# Reading a minibinder interface, change by change

An aspartate stands out on this target, an iron-containing redox enzyme family protein: arginine and tyrosine side chains from the starting binder converge on it. The binder is an 82-residue miniprotein. Nothing here has been tested at the bench; all structures and effects on binding are computed.

Target sequence: MTVLAAPATAATRPPVPEARGDVSSAVRARLLGGGADVLPSAATIARGDPYGEDLQLALHLCYEPHYQGFEGVPDTVEWDAGLLGVWALVEHRFESALRHDCRDRPGVGDALDELLVEPVGGTGPSSYLLAEGELWQLRENVVLRSVSQLRETDPQLWVIPRLRGRAKAAMTAIAYDEYGCGRAERVHAVLYAHLMADLGLDPAYGRYVDVVGAEMLAVSNLMSLLGLHRRLRGALVGHFAVLETTSPPAASRLSAALRRAGAGPAAQLYYDEHVVADAVHEQVVRRDVVGGLLDDEPDLAPDVSFGIAATRHLEDRLGDHLLGAWSRGDSALRTPSHGAGPPHRSRPEDDDRSGS

Starting binder: MKEFLLELLESLLGRLERYRDVLDNPETEEAIEDIRDIIERLREDDDDDDAYYEVFDDGDYVVIYVYYRGQVISIPIPRRVR

Each variant is compared with the parent, the best design up to that point. All changes are in the binder.

## D57S

Say we put D57S into the binder's first strand. Gain, loss, or no real change in binding?

Result: a predicted gain. Asp57 only grazes the target's Pro248, Pro249, Ser252 and Val275, whereas Ser57 hydrogen-bonds through its backbone to Ser252. A small, uncharged residue probably lets the strand settle closer. This variant becomes the parent.

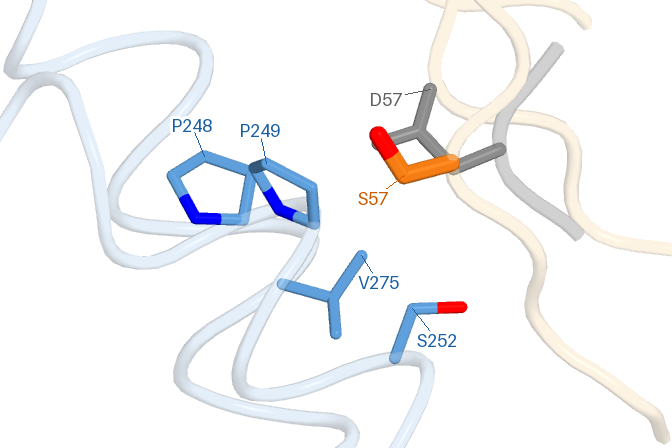
D57S, with the old side chain gray, the new one orange, and target Pro248, Pro249, Ser252 and Val275 blue. These views use one predicted model apiece and draw its polar contacts as dashes; some don't hold up in repeat predictions, and the text doesn't count them.

## L8F

Is binding better after L8F, in the first helix, or not?

Result: not; it is predicted to be worse. Leu8 rests against the target's Leu269, Asp272, Glu273 and Val276. Phe8 loses Leu269, suggesting that a rigid ring fits this surface less well.

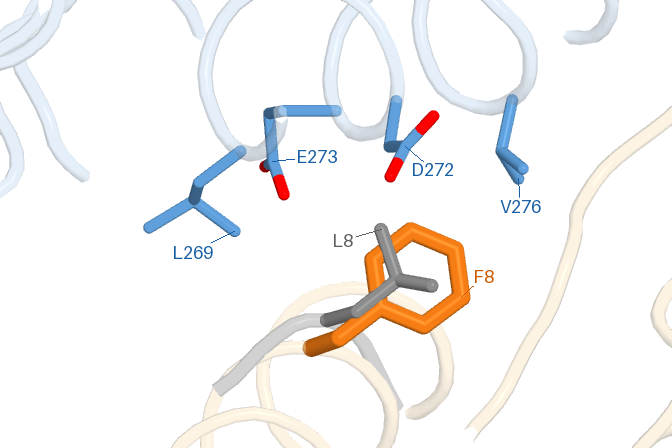
L8F beside target Leu269, Asp272, Glu273 and Val276.

## L8A

Imagine a binder that differs from the parent only by L8A. How would its affinity compare?

Result: lower predicted affinity. Ala8 makes no lasting contact, and the binder's Glu10 loses its salt bridge to target Arg186. With larger and smaller residues both faring worse, leucine seems well sized, and it stays.

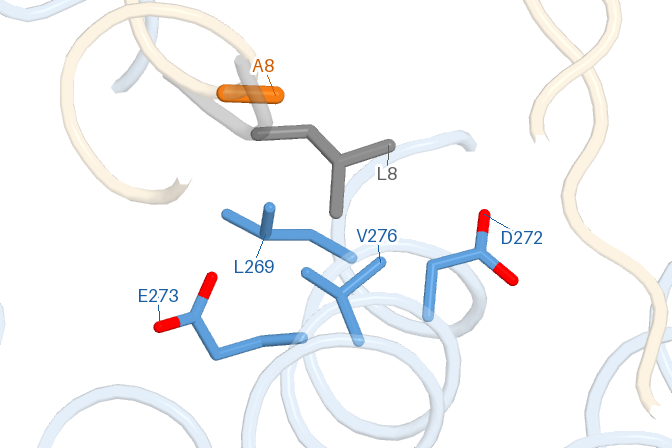
L8A beside target Leu269, Asp272, Glu273 and Val276.

## F4A and R79N

Rate F4A in the first helix together with R79N in the final loop: helps, hurts, or neutral?

Result: the pair is predicted to hurt. Ala4 gives up the hydrophobic patch that Phe4 covers, the target's Val3, Pro265, Ala266 and Leu269. Asn79 touches target Ala279 but lacks Arg79's salt bridge to Glu282 and hydrogen bonds to Thr245 and Gln283. Either change could be responsible.

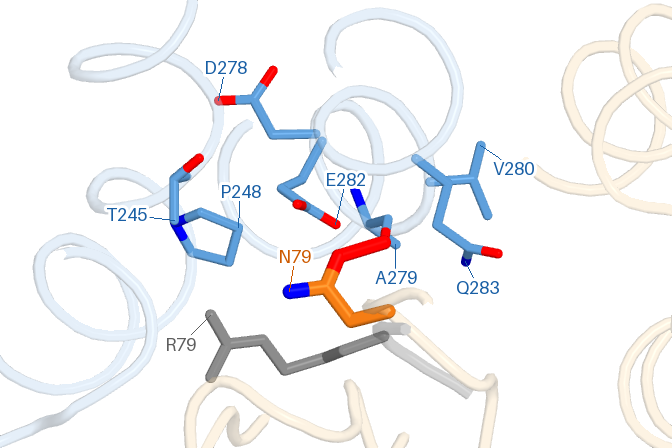
R79N near target Thr245, Ala279, Glu282 and Gln283.

## R18E

Following R18E, in the first helix, how does the binder compare with the parent?

Result: it binds worse in the model. Arg18 lies against the target's Tyr176 and forms a salt bridge with Asp177, the aspartate we began with. Glu18 keeps neither contact, and its negative charge is a poor partner for Asp177.

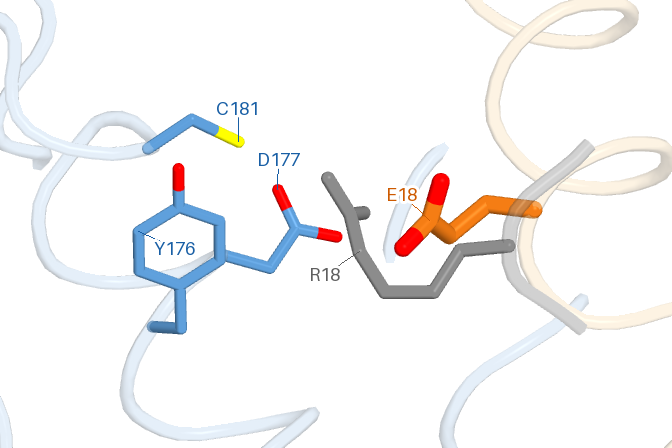
R18E beside target Tyr176 and Asp177.

## R80K

Does R80K, in the final loop, weaken or strengthen the association?

Result: neither, by prediction. Arg80 touches target Leu116 and hydrogen-bonds to its backbone, while Lys80 merely brushes Gln283. The Leu116 contact appears dispensable. The parent is unchanged.

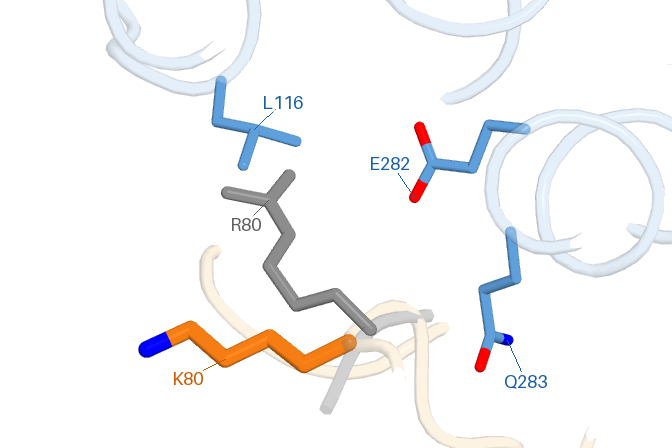
R80K near target Leu116 and Gln283.

## L16K

Say we introduce L16K into the first helix. Gain, loss, or no real change?

Result: a predicted loss. Leu16 only skims target Val280, and Lys16 has no steady partner, so direct contacts explain little. Further along the helix, Glu7, Leu8 and Glu10 lose contacts with the target. Perhaps leucine helps hold the helix in position.

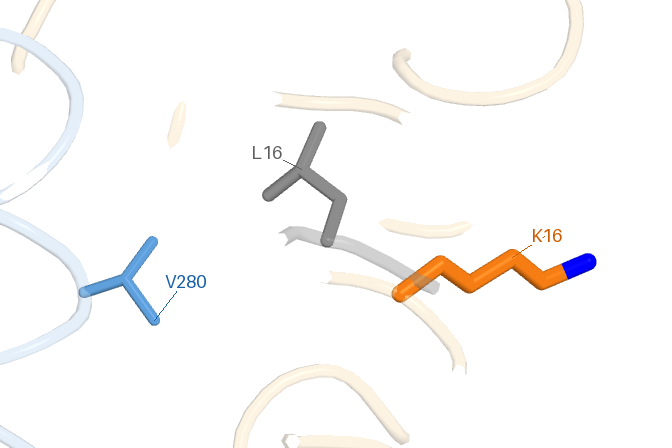
L16K near target Val280.

## E7D and V81H

Is binding better with E7D in the first helix and V81H in the final loop, or not?

Result: not better; the prediction is about unchanged. Asp7 preserves Glu7's salt bridge to target Arg186 but loses its packing against Leu4, Arg186 and Leu269. His81 makes a backbone hydrogen bond to target Gln283, which Val81 only grazes. The effects may be small or may cancel, and neither change is kept.

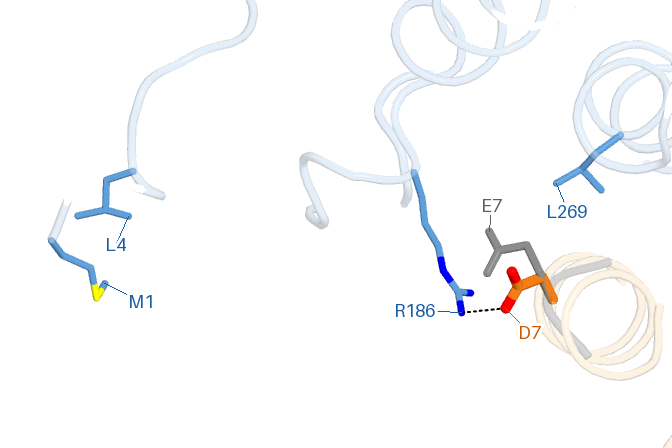
E7D near target Leu4, Arg186 and Leu269.

## F4Y

Imagine the parent with only F4Y changed. How would its affinity compare?

Result: comparable predicted affinity. Like Phe4, Tyr4 covers the target's Val3, Pro265, Ala266 and Leu269. The ring seems to do the work, with no evident benefit from the hydroxyl. Phe4 stays.

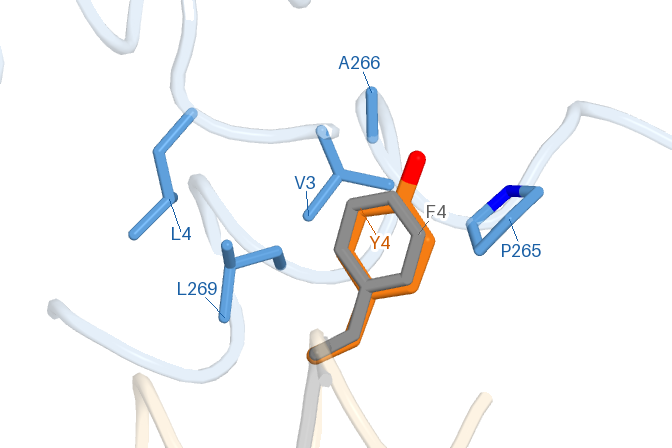
F4Y against target Val3, Pro265, Ala266 and Leu269.

## R15Y

Rate R15Y, in the first helix: helps, hurts, or neutral?

Result: it is predicted to help greatly. Arg15 forms salt bridges with the target's Asp177 and Glu273 and touches Ala277. Tyr15 sacrifices the charge but lies against all of these, reaches Val280 and hydrogen-bonds to Glu273. Although flanked by acids, this spot apparently favors a ring that covers nonpolar surface and offers a polar tip. This variant is the new parent.

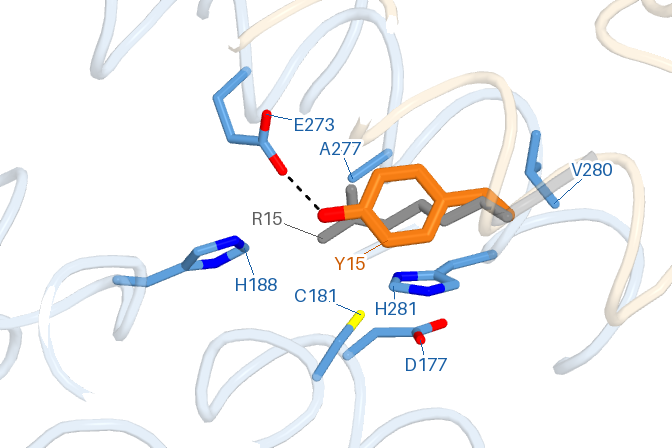
R15Y among target Asp177, Glu273, Ala277 and Val280.

## E7F and V62A

Following E7F in the first helix and V62A in the second strand, how does the binder compare with the parent?

Result: it binds better in the model. Glu7 touches target Leu4 and pairs with Arg186. Phe7 trades the salt bridge for a backbone hydrogen bond to Arg186 and nestles among Leu4, Arg186, Leu191 and Leu269. Ala62 largely withdraws from Val62's target partners, Val275 and Ala279. Burying a ring among leucines is a plausible benefit, but this variant cannot divide the credit. Both changes carry forward.

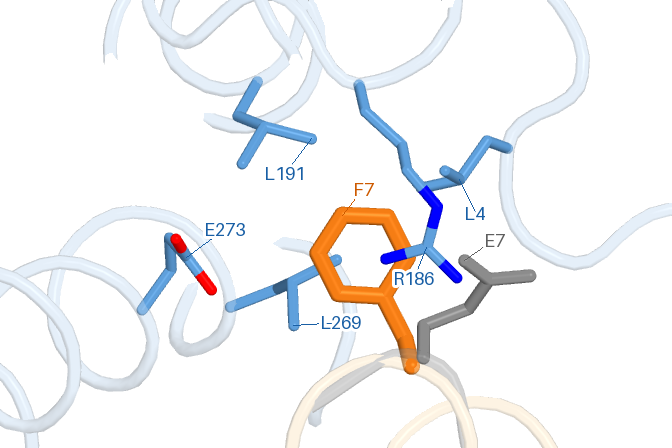
E7F among target Leu4, Arg186, Leu191 and Leu269.

## Y15W

Does Y15W weaken or strengthen the association?

Result: it weakens the predicted association sharply. Trp15 still meets the target's Asp177, Glu273, Val276 and Ala277, but loses Val280 and the hydrogen bond to Glu273. Being aromatic is apparently not enough; tyrosine's shape and hydroxyl may both matter.

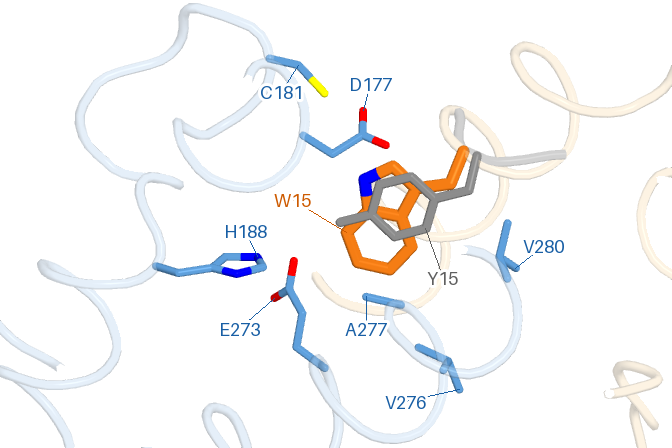
Y15W among target Asp177, Glu273, Val276, Ala277 and Val280.

## Y15N

Say we make Y15N instead. Gain, loss, or no real change?

Result: a predicted loss. Asn15 only brushes the target's Asp177, Ala277, Val280 and His281, and makes no hydrogen bond to Glu273. It is polar, but probably too short to fill the space tyrosine occupies.

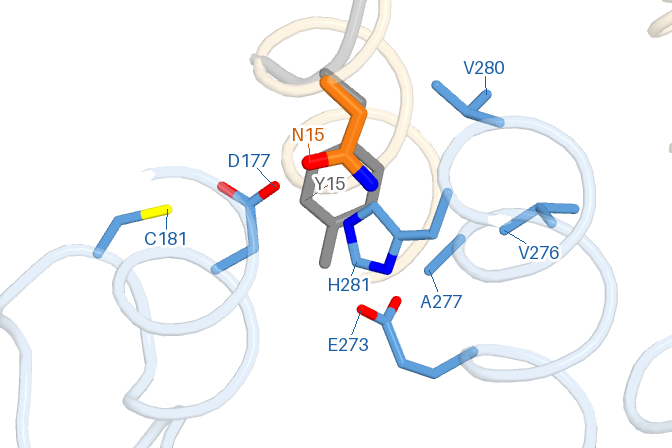
Y15N near target Asp177, Glu273, Ala277, Val280 and His281.

## F7M and Y15R

Is binding better after F7M and Y15R together, or not?

Result: not; it is predicted to be far worse. Met7 keeps target Arg186, Leu191 and Leu269 but loses Leu4 and the backbone hydrogen bond. Arg15 restores the salt bridges to target Asp177 and Glu273 and hydrogen-bonds to His281, but leaves Val276. The drop agrees with the earlier preference for Tyr15, though methionine's share is unknown. More polar contacts need not make a better design.

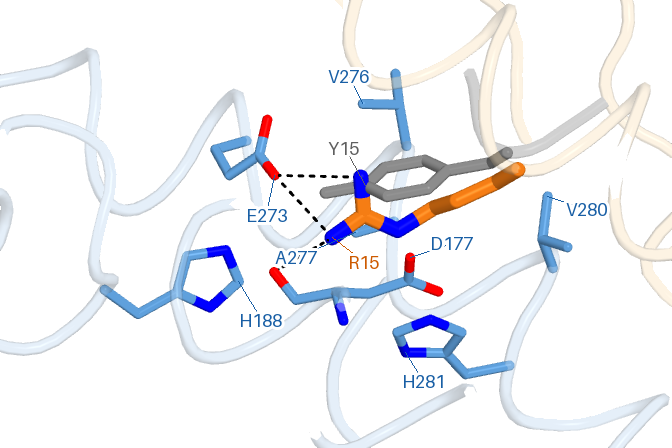
Y15R among target Asp177, Glu273, Val276 and His281.

## R18G

Imagine the parent with only R18G changed. How would its affinity compare?

Result: lower predicted affinity. Gly18 loses target Tyr176 and Asp177, as Glu18 did. Since no negative charge is added here, the missing arginine contacts could explain both results, though glycine may also loosen the helix.

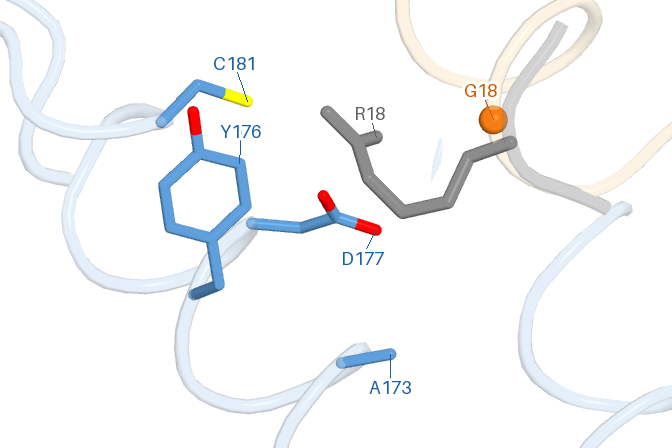
R18G near target Tyr176 and Asp177.

## F7V

Rate F7V: helps, hurts, or neutral?

Result: it is predicted to hurt. Val7 touches target Leu4 and Arg186, but loses Leu191, Leu269 and the backbone hydrogen bond. The binder's Ser11 also loses its hydrogen bonds to Arg186 and Glu273. With Ala62 held constant, this comparison suggests that phenylalanine's reach matters. Phe7 stays.

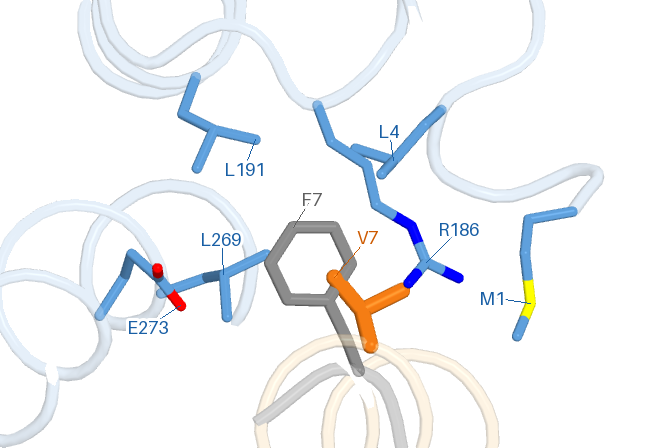
F7V near target Leu4, Arg186, Leu191 and Leu269.

## The final design

The best design carries D57S, R15Y, E7F and V62A. It is predicted to bind far better than the starting binder, and its interface is modelled with confidence.

Final binder: MKEFLLFLLESLLGYLERYRDVLDNPETEEAIEDIRDIIERLREDDDDDDAYYEVFSDGDYAVIYVYYRGQVISIPIPRRVR

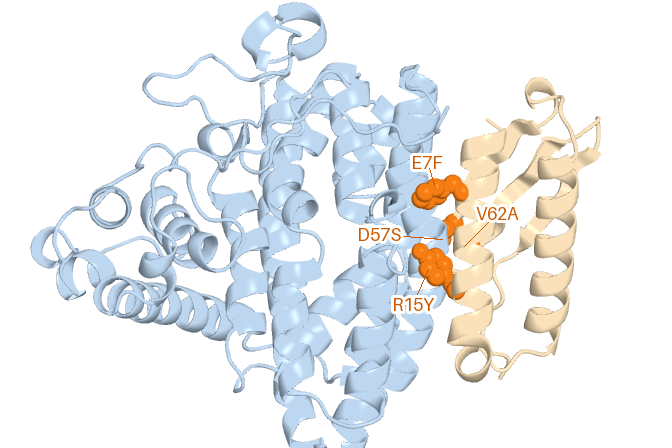
The final complex, with the target pale blue, the binder pale orange and side chains that differ from the start as orange spheres.

## What this target wants

The predictions favor a binder whose first helix carries most of the interface. They favor phenylalanine or tyrosine at position 4, over the target's Pro265 and Leu269; phenylalanine at 7, reaching Leu191; and leucine at 8, beside Leu269 and Glu273. Position 15 does best with tyrosine, covering Ala277 and Val280 while hydrogen-bonding to Glu273. Position 18 does best with arginine, paired with Asp177. The binder's Tyr19 also hydrogen-bonds to Asp177, but no variant tests it.

Beyond the helix, the predictions prefer serine to aspartate at binder position 57, next to target Ser252, and accept either arginine or lysine at 80.

They argue against valine at 7, alanine or phenylalanine at 8, lysine at 16, glutamate or glycine at 18, and F4A combined with R79N. Above all, they discourage replacing Tyr15 with tryptophan, asparagine or arginine, even though arginine offers salt bridges to the target's nearby acids.